A minibinder for a Roseobacteraceae response regulator receiver domain

The starting design is a 64-residue minibinder that rests three helices and a loop against its target, a response regulator receiver domain-containing protein from Roseobacteraceae. Every structure and outcome here is computed, and nothing comes from a binding experiment.

Target sequence: MNHSSIPVPSKSSLLYVEDEVIVALDVSDGLEHELGFEVEMAHNLRTAMEKCDRMSFEYALLDMNLGNGENSLALGLRLAQKGTHVVFASGYNRNEIAEIESFQLIEKPFQLSDISAAFAAEREKCV

Starting design: SWRERARRYLIREFLKKPEEELRAMKEKYRRLFREPGLSSRYLSERMERIFEEAMREVFEALRQ

Predicted complex (target, then binder):
């Protein structure tokens, strides 16, 4: 792009929080190349919170369990307050955490199609 | 290439961690590669090699 005043066609921005860096890389590749997102990765709660505060995201995919007894619920609530469409990924069924009832949840292991369906459903709730 | 970018990304992330944490990560990911159904199926083959290469390079750097 040789013109700074001409915006690059924007992809939908997505924050992907996954503490397993190897998984994050594999999933992010699919999110970018198959689903067309502009992906920002974070691998722990502290870094994710910093990015949430410093950046704006249209979407977020949050692994519920971030290791070391940490979870992403508070981050998801903060992102949603800022207008982000939040989806949680969990190895647990949705009945285990009541606070996520208002969010879309996908179960691990998941496919990219599960992600796109969950975000489509999340957008419908905001109509 | 994606493979080379992924390897460099892993190296960068691993260098942020103390050696004891890196050793724990090696054990954790070795377990993940051996137990089917714990992650996406894409993780097993290409990611294992990339992970091993990245970890080897990081430990070589830590020895210098």

On the binder's first helix, Tyr9, Leu10 and Glu13 cover a patch formed by target Val21, Leu25, Met41 and His43, while Trp2 meets target Asp29. Binder Tyr29, Phe33, Leu43, Met47 and Phe51 surround target Ile22. Salt bridges join binder Lys28 to target Glu20 and binder Arg46 to target Asp26. Each step makes its swaps in the best design so far, called the parent.

1. Problem: Binder Tyr42, in the loop, only grazes target Asp26. Is the Tyr42 to Pro variant a poorer binder than the parent? Solution: No, it is predicted to be equivalent, and the parent stays. Proline also grazes Asp26. Binder Leu43 gains contact with that aspartate, while binder Met47 loses target Ile22. The tyrosine ring seems to contribute little.

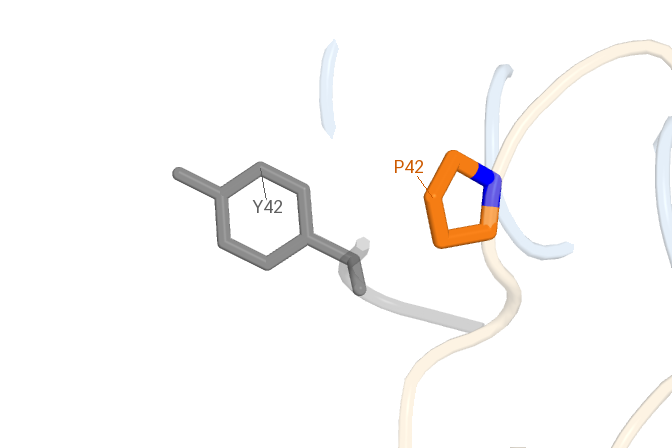
Tyr42 to Pro, with the old binder laid onto the new pose, the old side chain gray and the new one orange; target residues, otherwise blue, are too distant to be drawn. Here and below, any dashes link polar atoms that lie close in one sampled model; the text counts only contacts that most of the models share.

2. Problem: Binder Arg41, in the loop, has no lasting contact with the target. Classify the effect of Arg41 to Tyr on binding as increased, decreased or unchanged. Solution: Increased, by prediction, and the swap is carried forward. Tyrosine lies against target Val23, Asp26, Val27 and Phe110, and binder Ser40 now meets target Lys108. The ring probably helps by covering a largely nonpolar patch that the flexible, charged arginine leaves unused.

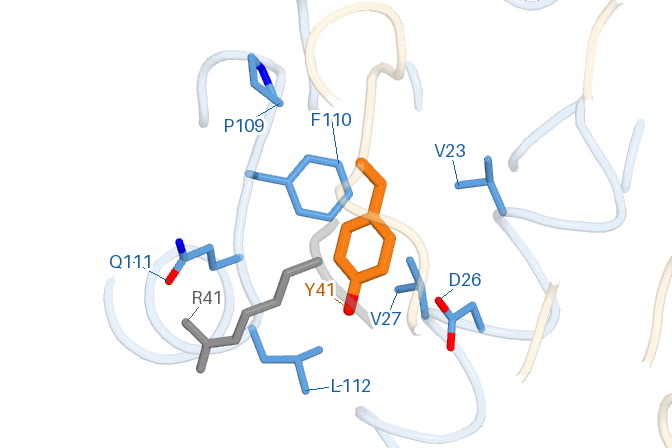
Arg41 to Tyr, with the old binder laid onto the new pose, beside target Val23, Asp26, Val27 and Phe110.

3. Problem: Binder Tyr29, on the second helix, hydrogen-bonds to target Glu20 and rests on target Ile22. Describe how the Tyr29 to Met variant binds compared with the parent. Solution: It is predicted to bind more weakly and is dropped. Methionine still reaches Ile22 but has no hydroxyl to offer Glu20, which likely explains the cost. Binder Leu10 gains target Ile22, and binder Tyr41 loses target Val23.

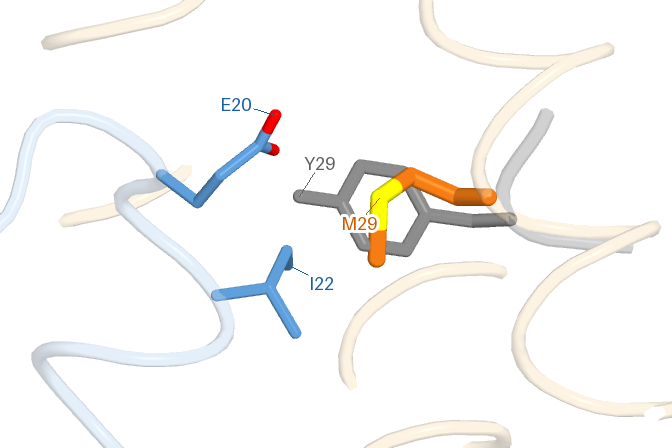
Tyr29 to Met, with target Glu20 and Ile22.

4. Problem: Binder Tyr42 makes only glancing contact with target Asp26. Is the Tyr42 to Ile variant worse at binding than the parent? Solution: No, they are predicted to be comparable, so the parent stands. Isoleucine touches Asp26 just as lightly, suggesting that a branched nonpolar side chain finds little to bury here.

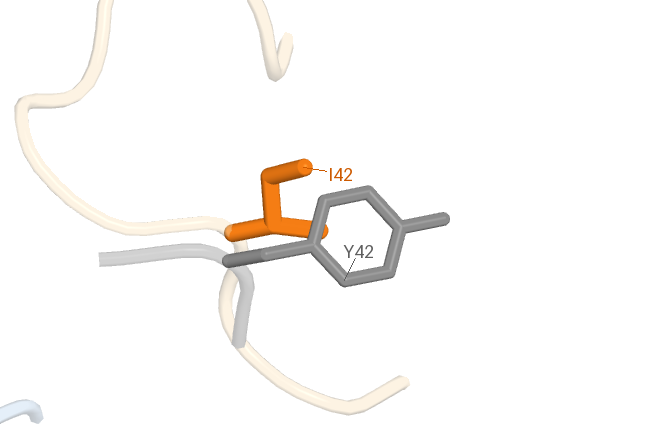
Tyr42 to Ile, with no target residue near enough to be drawn.

5. Problem: Binder Tyr9, on the first helix, contacts target Val21, Leu25, Met41 and His43, and hydrogen-bonds to that histidine. Is the Tyr9 to Ala variant a stronger binder? Solution: No, it is predicted to be far weaker and is discarded. Alanine reaches only Leu25. Binder Leu43 also loses target Ile22, though binder Tyr42 gains target Gln111. A methyl group presumably leaves most of the patch bare, and it cannot make the hydrogen bond.

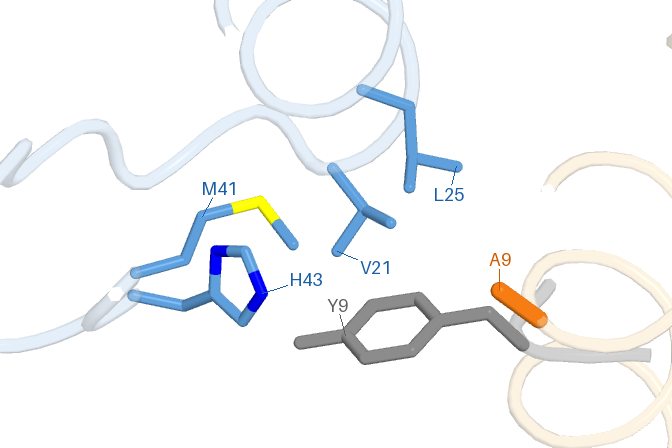
Tyr9 to Ala, with target Val21, Leu25, Met41 and His43.

6. Problem: On the binder's first helix, Ala6 brushes target Leu25, and Tyr9 spans target Val21, Leu25, Met41 and His43. Is the variant with Ala6 to Met and Tyr9 to Leu a poorer binder than the parent? Solution: Yes, it is predicted to be much poorer, and neither swap is kept. Its placement on the target is too uncertain to describe new contacts. Losing the tyrosine is a plausible cause, given step 5, but the two effects cannot be separated.

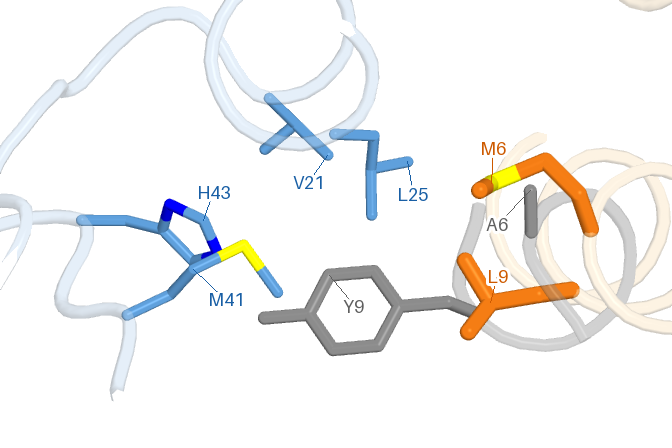
Tyr9 to Leu and Ala6 to Met, with target Val21, Leu25, Met41 and His43.

7. Problem: Binder Tyr42, now following Tyr41 in the loop, skims target Asp26. Does Tyr42 to Pro leave binding increased, decreased or unchanged? Solution: Predicted binding is increased, and this variant becomes the parent. Proline lightly touches target Asp26 and Phe110. Binder Leu10 and Phe14 gain target Ile22, and binder Trp2 gains target His33 while losing its hydrogen bond to target Asp29. Binder Tyr41 loses target Val23. Since the same swap is neutral in step 1, proline may stiffen the loop in a way that pays only with Tyr41 present.

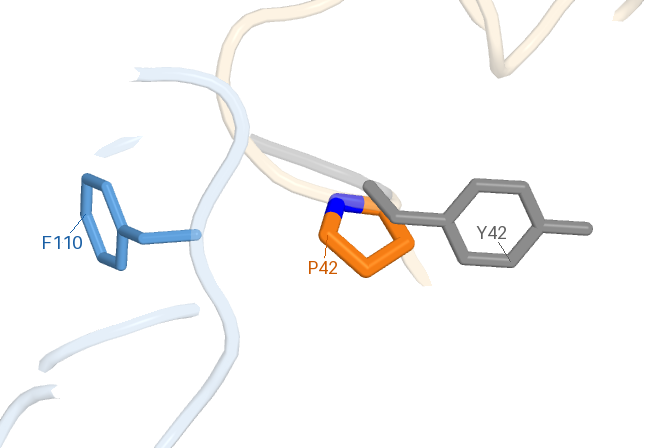
Tyr42 to Pro, with target Phe110.

8. Problem: Binder Tyr9 lies across target Val21, Leu25 and Met41 and hydrogen-bonds to target His43. How does the Tyr9 to Asn variant bind compared with the parent? Solution: It binds more weakly in the prediction, so tyrosine stays. Asparagine scarcely reaches Leu25 and Met41, although binder Trp2 gains contact with that leucine. The amide appears too short to bond to His43 or cover the nonpolar surface.

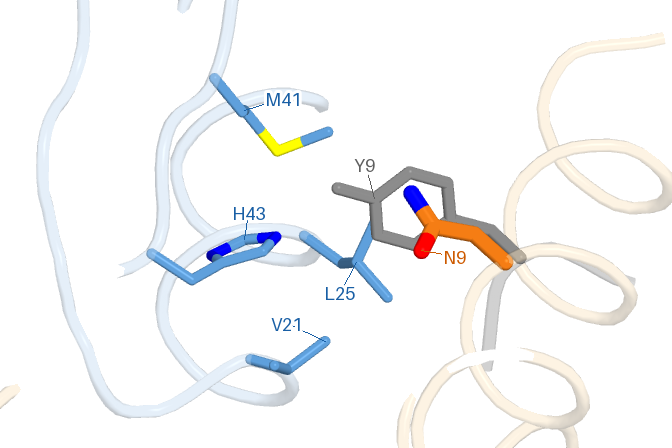
Tyr9 to Asn, with target Val21, Leu25, Met41 and His43.

9. Problem: Binder Glu13, on the first helix, leans on target Val21. Is the Glu13 to Gln variant worse at binding than the parent? Solution: No, their computed binding is comparable, and the parent is retained. Glutamine keeps the Val21 contact, which suggests that the side chain's charge matters little here.

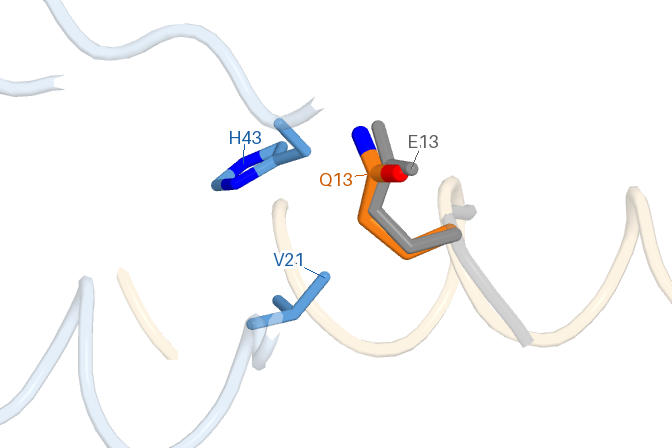
Glu13 to Gln, with target Val21 and His43.

10. Problem: Binder Leu43, in the loop, nestles against target Ile22, Val23 and Asp26. Is the Leu43 to Trp variant a stronger binder? Solution: No, it is expected to be far weaker and is set aside. Tryptophan keeps Ile22 and Val23, and binder Arg46 gains a salt bridge to target Asp26. However, the backbone hydrogen bond between binder Ser40 and target Phe110 disappears, binder Tyr41 loses target Leu112, and binder Phe14 loses target Ile22. The bulky ring probably unseats the loop.

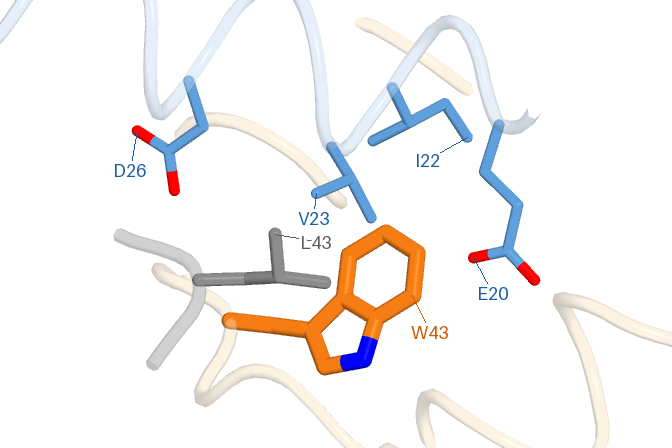
Leu43 to Trp, with target Glu20, Ile22, Val23 and Asp26.

11. Problem: Binder Tyr29 engages target Glu20 and Ile22, and binder Leu43 contacts target Ile22, Val23 and Asp26. Is the variant with Tyr29 to His and Leu43 to His a poorer binder than the parent? Solution: Yes, far poorer by prediction, and both swaps are dropped. Binder His29 holds no consistent contact, and binder His43 merely brushes Asp26. Binder Phe14 loses target Ile22, and binder Ser44 loses its hydrogen bond to target Asp26. Polar rings likely suit the surface around Ile22 poorly, though neither swap is tested alone.

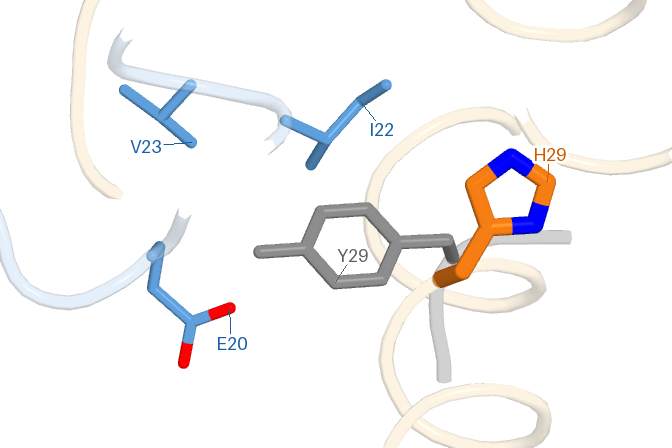
Tyr29 to His, with target Glu20, Ile22 and Val23.

12. Problem: Binder Trp2, on the first helix, rests on target Asp29 and His33, while binder Leu32, on the second, has no regular target partner. Classify the joint effect of Trp2 to Tyr and Leu32 to Met on binding as increased, decreased or unchanged. Solution: Increased, as modelled, and both swaps enter the parent. Tyr2 keeps the Asp29 contact and hydrogen-bonds to the backbone of target Leu25, while Met32 just reaches target Ile22 and Val23. Binder Tyr29 gains a hydrogen bond to the backbone of target Val21, and binder Glu13 meets target His43. Against Ile22, binder Phe33 replaces Leu10 and Phe14. The new hydrogen bonds may explain the gain, but the credit belongs to the pair of swaps.

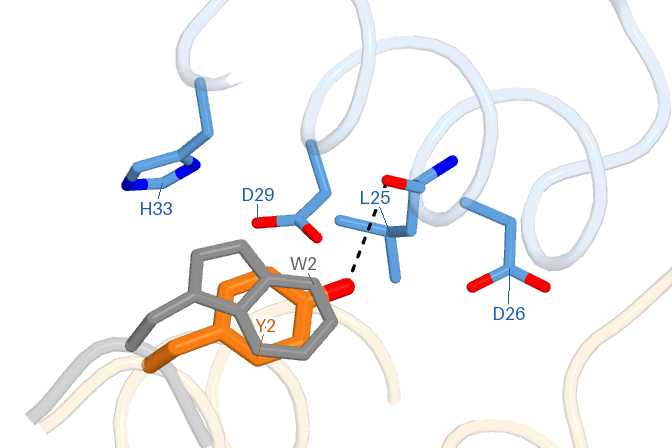
Trp2 to Tyr, with target Leu25, Asp26, Asp29 and His33.

13. Problem: Binder Ala6 is in faint contact with target Leu25. Describe how the Ala6 to Arg variant binds compared with the parent. Solution: It is predicted to bind about as the parent does, and alanine stays. Arginine presses on Leu25 and forms salt bridges with target Asp29 and Glu32, while binder Met47 loses target Ile22. The added contacts bring no clear benefit, perhaps because stripping water from the charges and fixing a flexible side chain offset their attraction.

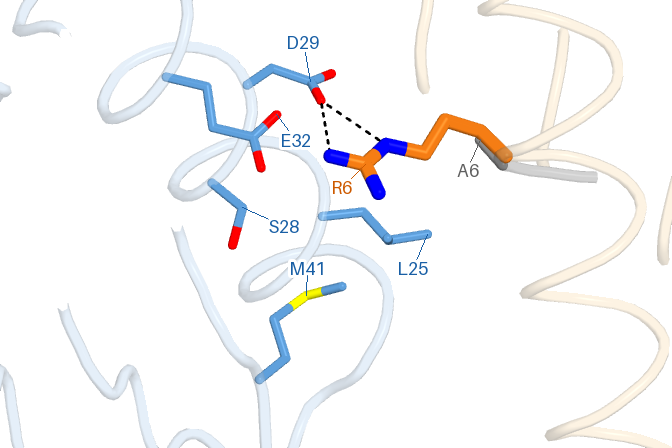
Ala6 to Arg, with target Leu25, Ser28, Asp29, Glu32 and Met41.

14. Problem: Binder Tyr41 now sits among target Asp26, Val27, Phe110, Gln111 and Leu112. Is the Tyr41 to Asp variant worse at binding than the parent? Solution: Yes, it is predicted to be much worse and is rejected. Aspartate contacts only target Val23. The hydrogen bonds from binder Ser40 to target Phe110 and from binder Tyr29 to target Val21 both vanish. A short, charged group probably fails to cover this patch, and target Asp26 may repel it.

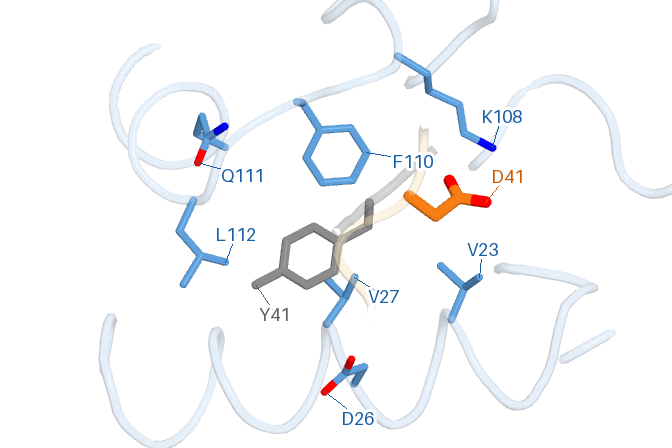
Tyr41 to Asp, with target Val23, Asp26, Val27, Phe110, Gln111 and Leu112.

15. Problem: Binder Tyr9 covers target Val21, Leu25, Met41 and His43, with a hydrogen bond to the last. Is the Tyr9 to Met variant a stronger binder? Solution: No, its computed binding is far weaker, and the parent stands. Methionine keeps Leu25 and Met41 but misses Val21 and His43. Binder Leu10 and Glu13 also lose target Val21, and Glu13 loses target His43, though binder Ala6 settles onto target Leu25. Nonpolar character alone seems insufficient without tyrosine's broad ring and hydroxyl.

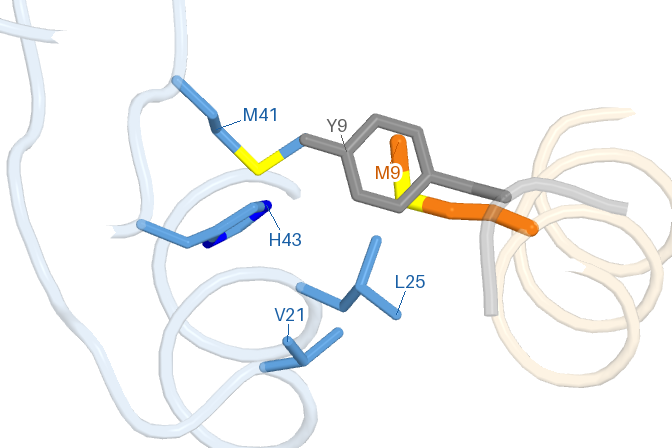
Tyr9 to Met, with target Val21, Leu25, Met41 and His43.

16. Problem: In the parent carrying Tyr2 and Met32, binder Leu43 still contacts target Ile22, Val23 and Asp26. Is the Leu43 to Trp variant a poorer binder here? Solution: Yes, it is predicted to be far poorer, and leucine stays. Tryptophan retains only Ile22 and Val23. Binder Ser40 loses target Lys108 and its backbone bond to target Phe110, and binder Tyr29 loses its bond to target Val21. As in step 10, crowding of the loop is the likely cause.

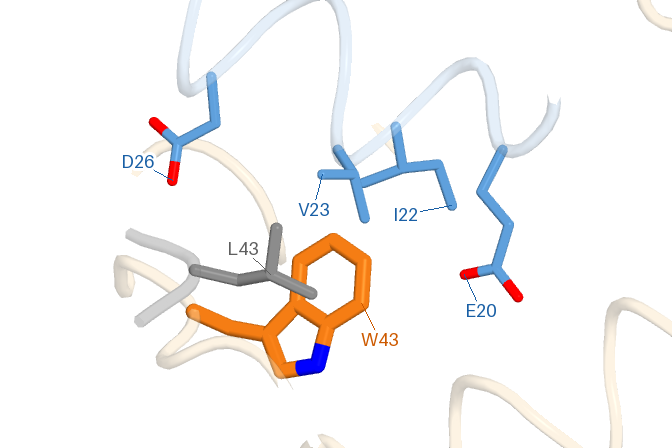
Leu43 to Trp, with target Glu20, Ile22, Val23 and Asp26.

17. Problem: Binder Tyr2 bonds to the backbone of target Leu25 and touches target Asp29, while binder Leu43 meets target Ile22, Val23 and Asp26. With Tyr2 to Lys and Leu43 to Trp, is binding increased, decreased or unchanged? Solution: Predicted binding is greatly decreased, and neither swap is kept. Lysine contacts only target His33, and tryptophan keeps Ile22 and Val23. Binder Tyr29 and Ser40 again lose their bonds to the target backbone, and binder Tyr41 loses target Leu112. Tryptophan alone already causes a large predicted loss, so the lysine's share is unknown.

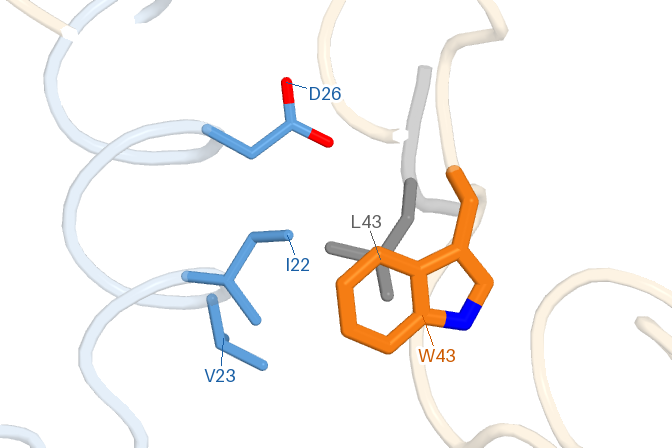
Leu43 to Trp, with target Ile22, Val23 and Asp26.

The best design overall is the one from step 12. It carries Trp2 to Tyr, Leu32 to Met, Arg41 to Tyr and Tyr42 to Pro, and it is predicted to bind far better than the start, with a confidently modelled interface.

Final design: SYRERARRYLIREFLKKPEEELRAMKEKYRRMFREPGLSSYPLSERMERIFEEAMREVFEALRQ

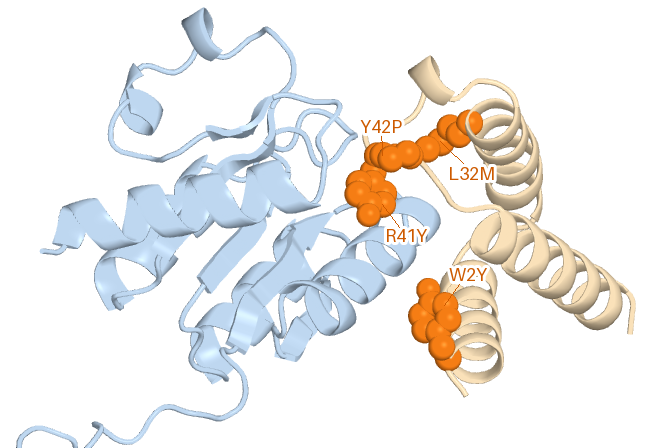
The whole final complex, with the target pale blue, the binder pale orange and the side chains that differ from the start as orange spheres.

Against this target, the predictions favor tyrosines that cover nonpolar surface, often adding a hydrogen bond at its edge. Binder Tyr9 spans target Val21, Leu25 and Met41 and bonds to target His43. Binder Tyr29 joins packing against target Ile22 with bonds to target Glu20 and the Val21 backbone. Binder Tyr41 covers the patch around target Val27, Phe110 and Leu112. Binder Phe33, Met47 and Phe51 complete the nonpolar shell around Ile22, though no swap tests them.

In the binder's loop, the predictions favor a leucine-sized nonpolar side chain at 43, proline at 42 when Tyr41 is present, and an intact backbone bond from Ser40 to target Phe110. Binder Tyr2 and Met32 are favored as a pair, while arginine at 6 and glutamine at 13 are tolerated without clear gain. The changes they disfavor are smaller or nonaromatic side chains at binder position 9, methionine at 29, aspartate at 41, tryptophan at 43, and histidines at 29 and 43 together.